# A nanobody against GlpE: reading the interface one mutation at a time

The target is the thiosulfate sulfurtransferase GlpE from Staphylococcaceae, a member of the rhodanese family of sulfur-transfer enzymes. The binder is a nanobody. The site is a chemical patchwork: a strongly basic stretch of arginines and lysines lies beside a greasy cluster of methionine, phenylalanine, valine and tyrosine, with flat glycine turns between them and acidic residues at the far edge. A binder has to offer negative charge, nonpolar bulk and close-fitting small surfaces, each in the right place.

The structures here are computed, and the changes in binding are a model's predictions, not observations. Whether any of these designs binds in reality is unknown.

Target sequence: MDINISQIDTVQKDDNSVIIDVRETDELELTGFLPGAVHYPMSTFNLDESSLDKDKSYYLVCKAGGRSKRVQEYMQSHGYEAHNVEGGMMEYTGPRNYIR

Starting nanobody sequence: QVQLQESGGGLVQAGGSLRLSCAASGSIFSDADVGWYRQAPGKLRELVAAILSDGITTYADSVKGRFTISRDNAKNTVYLQMNSLKAEDTAVYYCNAELFEGLLSVEYWGQGTQVTVSS

Co-folded model of the target and the binder:
Amino acid sequence: MDINISQIDTVQKDDNSVIIDVRETDELELTGFLPGAVHYPMSTFNLDESSLDKDKSYYLVCKAGGRSKRVQEYMQSHGYEAHNVEGGMMEYTGPRNYIR
Amino acid sequence: QVQLQESGGGLVQAGGSLRLSCAASGSIFSDADVGWYRQAPGKLRELVAAILSDGITTYADSVKGRFTISRDNAKNTVYLQMNSLKAEDTAVYYCNAELFEGLLSVEYWGQGTQVTVSS
Repeated sequence: MDINISQIDTVQKDDNSVIIDVRETDELELTGFLPGAVHYPMSTFNLDESSLDKDKSYYLVCKAGGRSKRVQEYMQSHGYEAHNVEGGMMEYTGPRNYIR
Repeated sequence: QVQLQESGGGLVQAGGSLRLSCAASGSIFSDADVGWYRQAPGKLRELVAAILSDGITTYADSVKGRFTISRDNAKNTVYLQMNSLKAEDTAVYYCNAELFEGLLSVEYWGQGTQVTVSS
């Protein structure tokens, strides 16, 4: 079940959930990113080479929900529980971490 | 190769409305994620509205409730209806289309259309 970014704080508090930011590094540098998110750019996303645990629930975030939807579909077709975060970082209003 | 052409910009008084159009040279919009970006002088280009290939729309807070993005696949055109315009909306507006094959993507950009909001 996909969620909207306005619900992301519930996901951030869930120990069995992992937020993945699939944007490119320069986007994170420019705008910051969600606290606790794992950075895994769509351009290099590869489940065969990942250490991602199939027992976790994954929530995919990008700028506006487009790229993250494609990653969500890719993960789900490979047996992962994956959810898209609609609205993305452009609609996010909470605290951000930044790359120094 | 796909080309995007924006139209509908111009000079408008604050409180007024404009509708921007983005027409594609190929039949791509039924499969594309399409966004409207804007760039004011001295500012970074920002995404203001997006319509995804599945029809989900997303808006920046600064335009939510005032701007509406829509797609007409038969005309291969995406629109941005801009209502209650403010001076802060003055910018060059760019159309962007992103097509995906799996996790690979191709982006197309238009050349932009100027929107100027006078008080």

Numbering runs sequentially along each chain and does not follow an antibody scheme.

In the starting model, binder Asp33 in CDR1 forms a salt bridge with target Arg70. In CDR3, binder Phe100 lies against target Met42, Arg67 and Arg70, while binder Leu103 fills the greasy cluster of Met42, Phe45, Val71 and Tyr74, also touching Arg70. CDR2 covers the glycine turn and the acidic edge: binder Leu52 sits on target Gly65 and Gly66, Ser53 hydrogen-bonds to Arg70, Ile56 meets Glu86, and Thr58 reaches Ala64, Gly87, Met90 and Glu91. Framework residues Leu44, Leu47 and Lys64 complete the contact, the last through a salt bridge with target Glu91.

## Step 1: L99I

L99I, in CDR3 of the binder, is level with the starting design by the score, so the working design is unchanged. Neither Leu99 nor Ile99 makes a steady contact with the target. The two side chains are equally nonpolar and equal in size, so a neutral result is plausible.

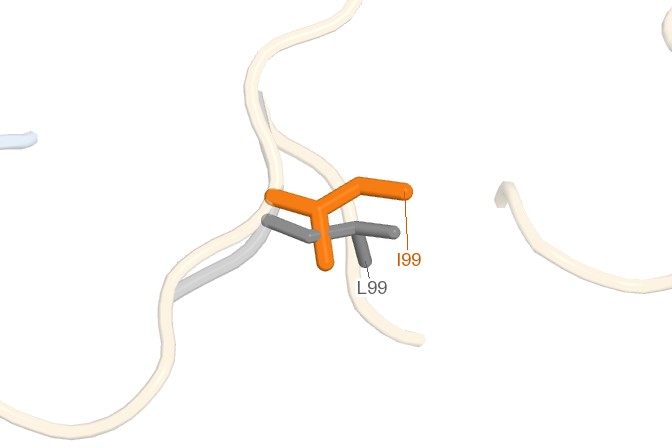
Close-up of L99I, old side chain gray and new one orange; no target residue is close enough to be drawn in blue. Each close-up shows one of several predicted models, with close polar atoms joined by dashes; the description keeps to bonds found in a majority of the models.

## Step 2: S53T

S53T, in CDR2, makes no real difference by the score, and the working design stays as it was. Binder Ser53 hydrogen-bonds to target Arg70, and Thr53 does the same. Both side chains carry a hydroxyl, which probably explains the tie; the extra methyl group brings no new contact.

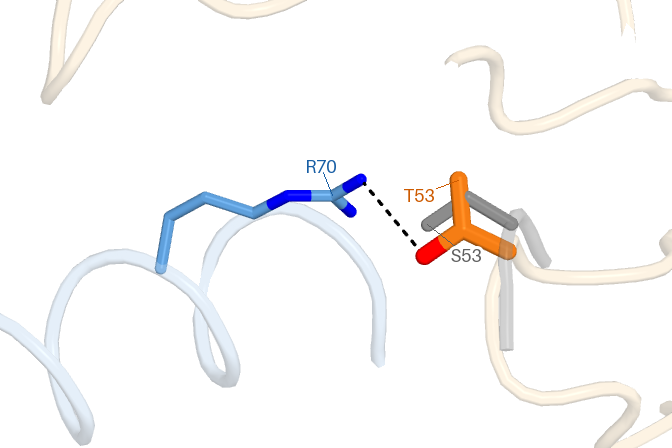
Close-up of S53T beside target Arg70.

## Step 3: Y59V + L103F

Y59V in CDR2 plus L103F in CDR3 is inferior by the score, and the working design is kept. The mutated positions hold their contacts: residue 59 still hydrogen-bonds to target Glu91 through its backbone, and Phe103 touches the same five target residues as Leu103. The losses lie nearby, where binder Lys64 gives up its salt bridge with target Glu91, while binder Asp61 gains a contact with target Thr93. The missing charge pair may contribute, but the two mutations cannot be separated.

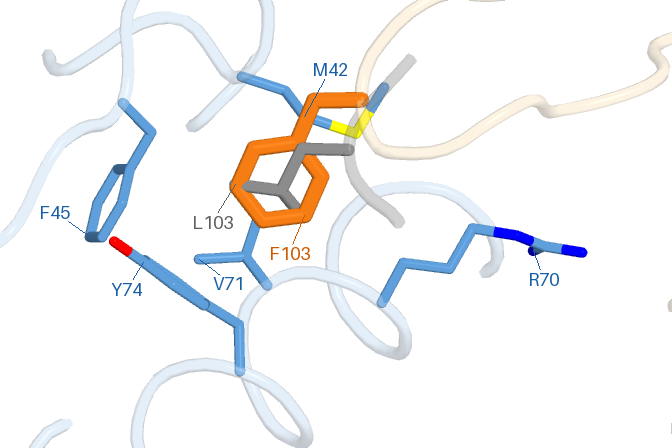
Close-up of L103F among target Met42, Phe45, Arg70, Val71 and Tyr74.

## Step 4: S53P + I56L

S53P plus I56L, both in CDR2, comes out even by the score, leaving the working design in place. Pro53 cannot replace the serine's side-chain hydrogen bond and only grazes target Arg70. Leu56 still rests on target Glu86, as Ile56 did. Elsewhere, binder Thr58 gains a contact with target Ala64, while the backbone hydrogen bond from binder Tyr59 to target Glu91 disappears. These gains and losses seem to balance, though the pair does not show what each mutation contributes.

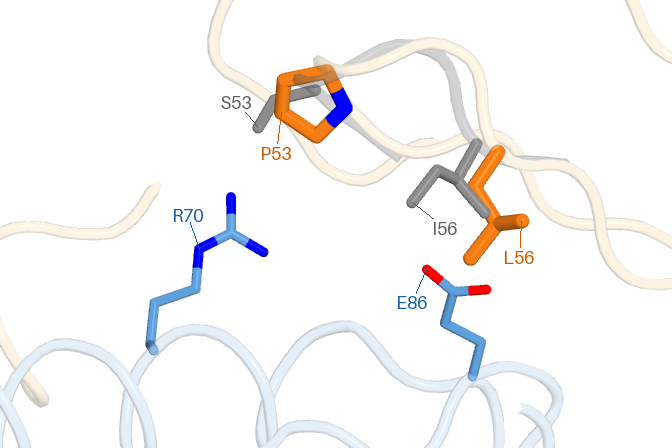
Close-up of I56L and S53P beside target Arg70 and Glu86.

## Step 5: F100L

F100L, in CDR3, is expected to reduce affinity severely, and the working design does not change. Binder Phe100 lies against target Met42, Arg67 and Arg70; with Leu100 the model can no longer place the complex with confidence. Leucine is smaller and has no aromatic ring, so it probably fills this spot between a methionine and two arginines less well.

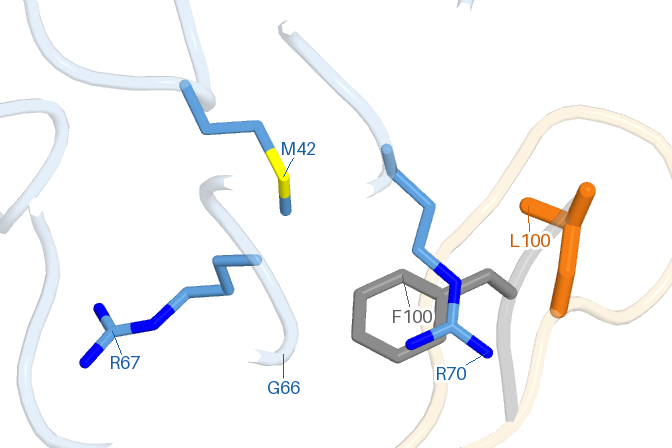
Close-up of F100L, laid onto the earlier design's pose, with target Met42, Gly66, Arg67 and Arg70.

## Step 6: L52F + G102F

L52F in CDR2 plus G102F in CDR3 is inferior by the score and is not carried forward. Binder Leu52 sits firmly on target Gly65 and Gly66, whereas Phe52 only skims them and Lys69. Phe102 gains a contact with target Tyr74, where Gly102 had merely brushed Arg70.

The whole pose shifts. New contacts include salt bridges from binder Asp54 to target Lys69 and from binder Glu98 to target Arg67, and binder Tyr37 meets target Met90. In exchange, binder Leu47 loses target Lys63, and binder Thr58 loses Gly87 and Met90. Phenylalanine's extra bulk at position 52 may disturb the fit on the glycines, but either mutation could be responsible.

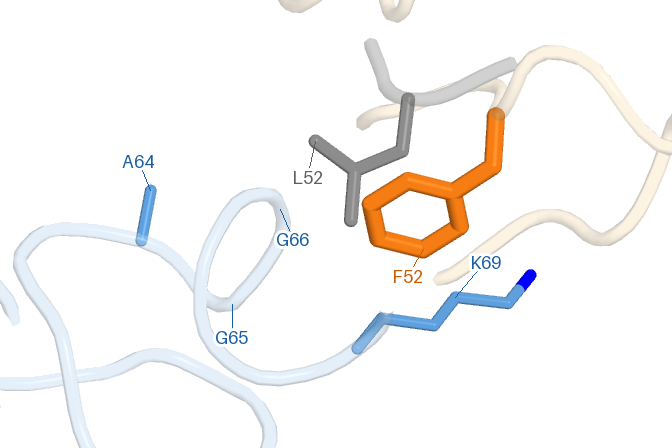
Close-up of L52F with target Ala64, Gly65, Gly66 and Lys69.

## Step 7: S53G + S105D

S53G in CDR2 plus S105D in CDR3 is far inferior by the score, so the working design remains. The model loses its firm placement of the complex. Binder Ser53 had hydrogen-bonded to target Arg70, which glycine's missing side chain cannot do, and Ser105 had lightly touched target Met42. Losing the bond at position 53 looks an incomplete explanation, since S53P lost it too, alongside I56L, without a penalty. A negative charge near nonpolar Met42 may be the larger problem, but this pair cannot settle it.

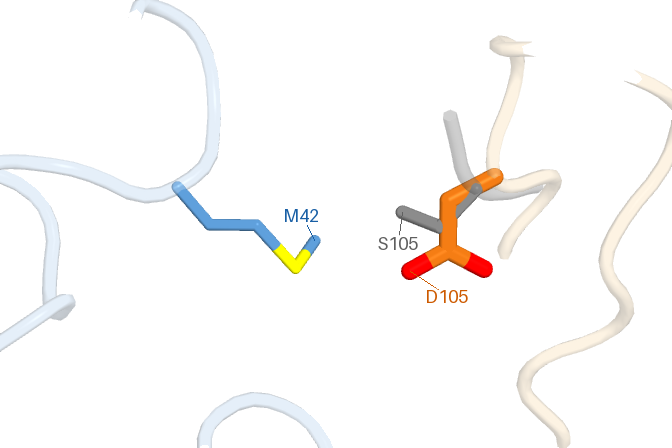
Close-up of S105D, laid onto the earlier design's pose, with target Met42.

## Step 8: D31E

D31E, in CDR1, is superior by the score and becomes the working design. Its direct contact hardly changes: both Asp31 and Glu31 only just reach target Arg70. The one recorded gain is elsewhere, where binder Thr58 now also touches target Ala64. Glutamate keeps the negative charge on a longer side chain, which may suit this basic area, but the contacts do not really account for the improvement.

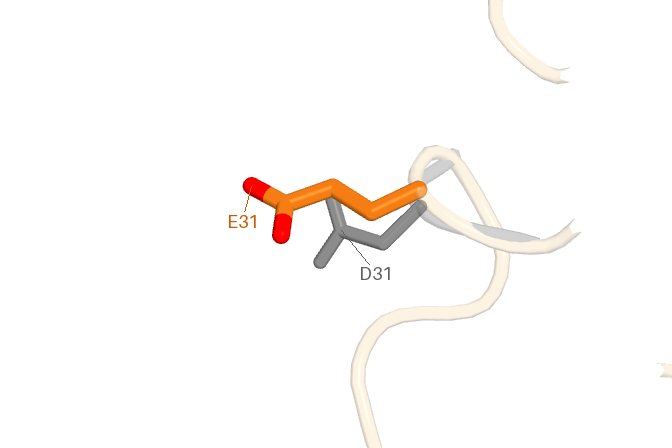
Close-up of D31E; no target residue is close enough to be drawn.

## Step 9: I56V

I56V, in CDR2, leaves the score essentially where it was, so the working design, with Glu31, stands. Binder Val56 rests on target Glu86 just as Ile56 did. Binder Thr58 also picks up a side-chain hydrogen bond to the backbone of target Ala64, with no visible benefit to the score. The position probably tolerates the change because valine is only slightly smaller and equally nonpolar.

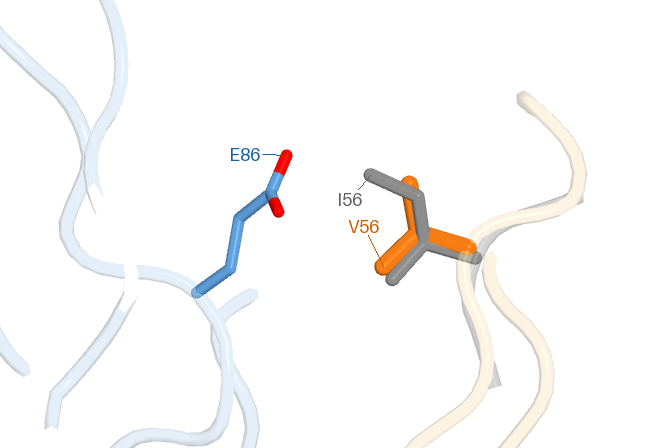
Close-up of I56V beside target Glu86.

## Step 10: D33G

D33G, in CDR1, is expected to reduce affinity drastically, and the working design is retained. Binder Asp33 forms a salt bridge with target Arg70. Gly33 has no side chain and no charge to offer, and the model no longer settles on a reliable pose. The lost charge pair is the likely reason.

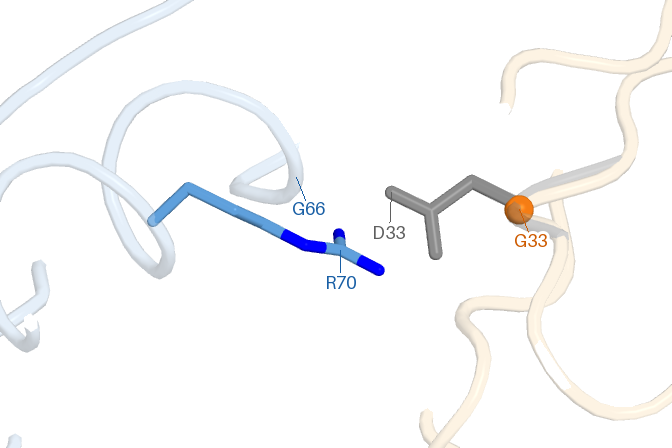
Close-up of D33G, laid onto the earlier design's pose, with target Gly66 and Arg70.

## Step 11: L103Y

L103Y, in CDR3, is far inferior by the score, and the working design is not replaced. Binder Leu103 is surrounded by target Met42, Phe45, Arg70, Val71 and Tyr74. With Tyr103, the predicted complex becomes too uncertain to read contacts from. Tyrosine is larger and brings a polar hydroxyl to a mostly nonpolar cluster, which may be why it fits poorly.

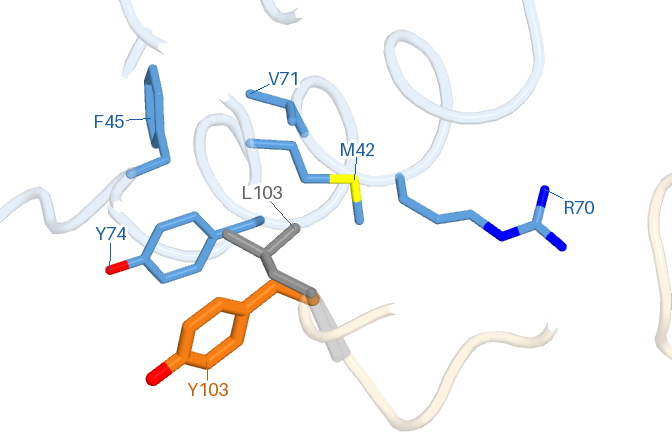
Close-up of L103Y with target Met42, Phe45, Arg70, Val71 and Tyr74.

## Step 12: S53N + G102E

S53N in CDR2 plus G102E in CDR3 is superior by the score, and both mutations enter the working design. Binder Asn53 hydrogen-bonds to target Lys69, whereas Ser53 had bonded to Arg70. Glu102 now lies against target Tyr74, where Gly102 had only brushed Arg70. Both new side chains are larger than the old ones and may simply reach more of the target. The credit belongs to the pair, as neither mutation is tested alone.

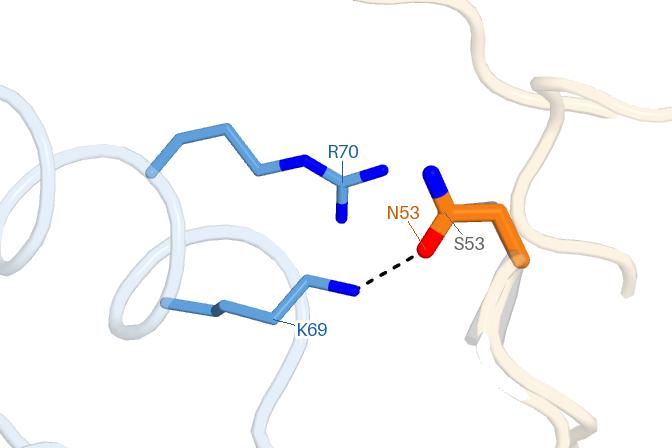
Close-up of S53N with target Lys69 and Arg70.

## Step 13: F100W

F100W, in CDR3, is far inferior by the score, so the working design keeps Phe100. Binder Trp100 touches the same target residues as Phe100 did: Met42, Arg67 and Arg70. The contact list therefore does not explain the drop. Tryptophan is aromatic but bulkier, so a tight fit at this position is a reasonable guess, and it agrees with the failure of the smaller leucine.

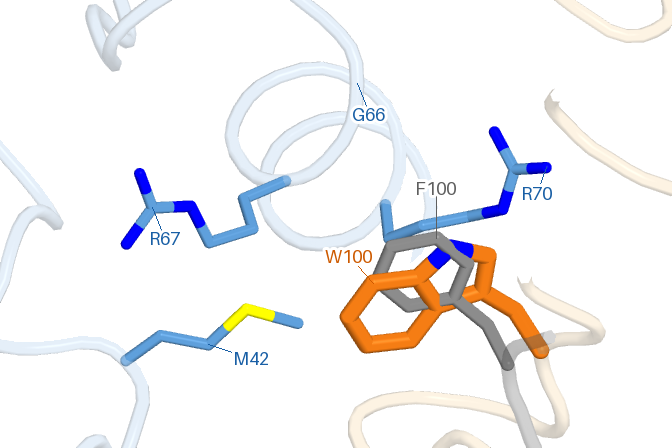
Close-up of F100W with target Met42, Gly66, Arg67 and Arg70.

## Step 14: S105G

S105G, in CDR3, is expected to reduce affinity, and the working design is left alone. Binder Ser105 makes only a faint contact with target Met42, and Gly105 makes none that lasts. Removing the side chain takes away that small contact, which may be part of the cost, though so slight a touch is thin evidence.

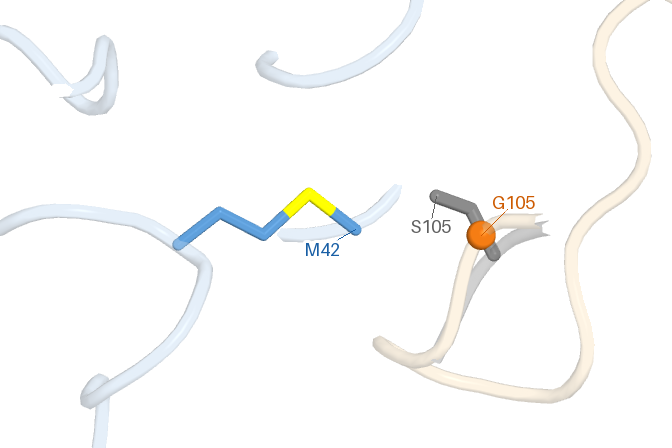
Close-up of S105G beside target Met42.

## Step 15: T58S

T58S, in CDR2, is superior by the score and becomes part of the working design. On paper it loses contacts. Binder Thr58 hydrogen-bonds to the backbone of target Ala64 and touches Ala64, Gly87, Met90 and Glu91, while Ser58 keeps only Glu91. Nearby, binder Ala60 gains a contact with target Met90. Serine is smaller, which may let the neighboring residues sit better, but the contacts alone would not have predicted this gain.

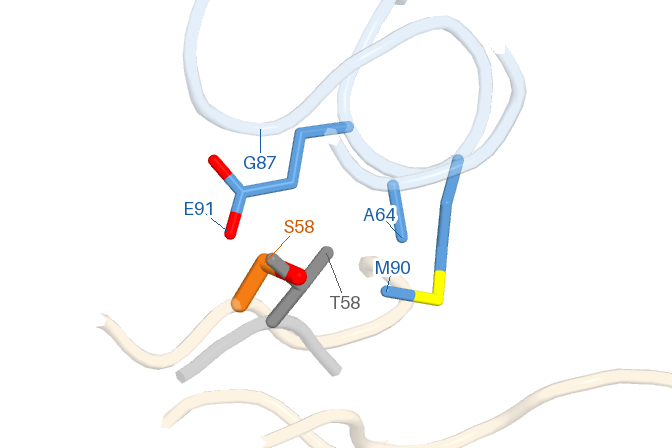
Close-up of T58S with target Ala64, Gly87, Met90 and Glu91.

## Step 16: D33N + L103I

D33N in CDR1 plus L103I in CDR3 is far inferior by the score, and the working design holds. Binder Asp33 had its salt bridge with target Arg70, and Leu103 its place in the greasy cluster; with both replaced, the model has no dependable pose. Asparagine is close in size to aspartate but uncharged, so losing the charge is a likely factor, in keeping with D33G. What L103I adds to the damage remains unknown.

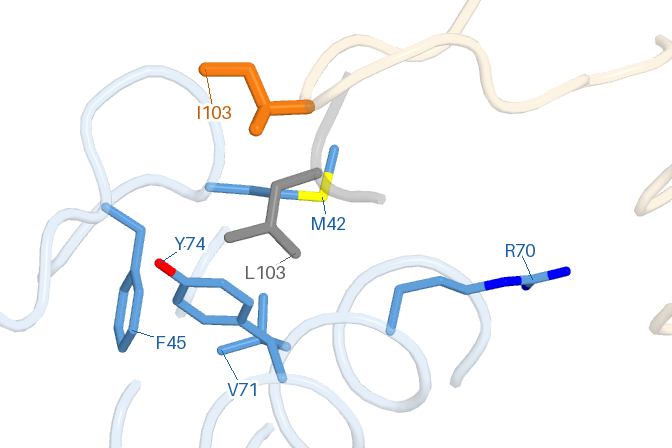
Close-up of L103I, laid onto the earlier design's pose, with target Met42, Phe45, Arg70, Val71 and Tyr74.

## Step 17: L52P

L52P, in CDR2, is expected to reduce affinity greatly, and the working design is unchanged. Binder Leu52 rests on target Gly65 and Gly66, and with Pro52 the predicted pose is no longer trustworthy. Proline is smaller and more rigid than leucine, so it probably cannot cover the glycines in the same way.

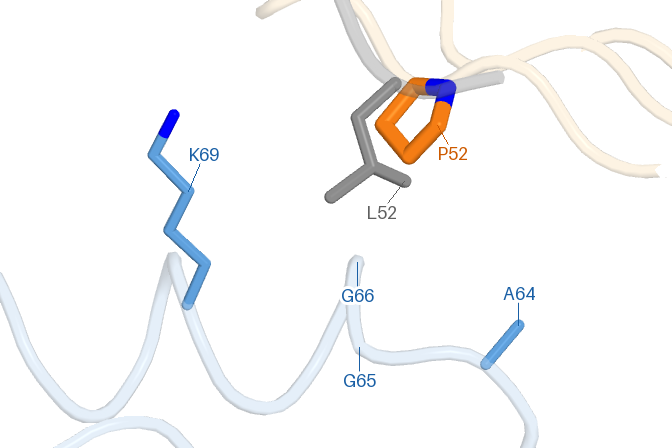
Close-up of L52P with target Ala64, Gly65, Gly66 and Lys69.

## The final design

The best design overall is the one reached at T58S. It carries D31E, S53N, G102E and T58S, and is far superior to the starting design by the score.

Final nanobody sequence: QVQLQESGGGLVQAGGSLRLSCAASGSIFSEADVGWYRQAPGKLRELVAAILNDGITSYADSVKGRFTISRDNAKNTVYLQMNSLKAEDTAVYYCNAELFEELLSVEYWGQGTQVTVSS

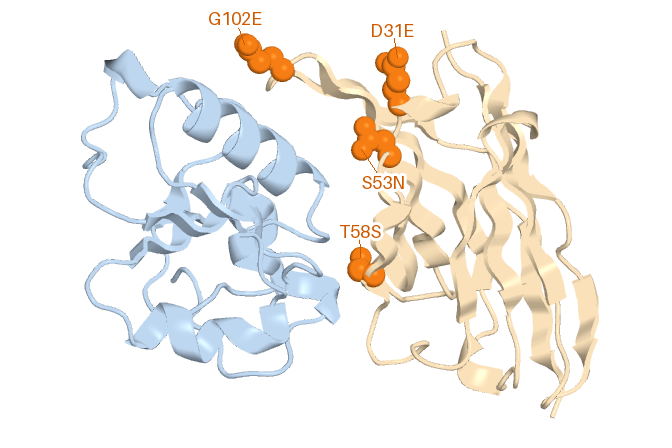
The whole final complex, target pale blue and binder pale orange, with the side chains that differ from the start shown as orange spheres.

## What this target wants from a binder

The predictions favor an acidic residue at binder position 33, facing target Arg70. Glycine fails there alone, and neutral asparagine fails in company with L103I. Glutamate at position 31 is also favored over aspartate, for reasons the contacts leave open.

Position 100 calls for phenylalanine: leucine and tryptophan both score far worse, so ring and size both seem to matter. Position 103 favors leucine in the cluster of target Met42, Phe45, Val71 and Tyr74. Tyrosine is clearly disfavored; phenylalanine and isoleucine also appear in losing designs, but only beside other mutations.

Leucine is the best choice seen at position 52, over target Gly65 and Gly66. Proline is strongly disfavored, and phenylalanine is suspect, though it was tested only with G102F. Position 56 needs a modest nonpolar side chain against target Glu86, and isoleucine or valine serves equally well.

Position 53 is more forgiving. Serine and threonine are equivalent, and asparagine, reaching target Lys69, is part of a winning pair with Glu102 against target Tyr74. At position 58, small serine is favored over threonine despite making fewer contacts. Serine is worth keeping at position 105, since glycine is worse and aspartate belongs to a pair that fails badly.

The things to avoid are losing the negative charge opposite Arg70, resizing Phe100, and putting a polar group into the greasy cluster. A contact list is also an incomplete guide: F100W keeps every listed contact of its own and falls far behind, while T58S gives up several and moves ahead.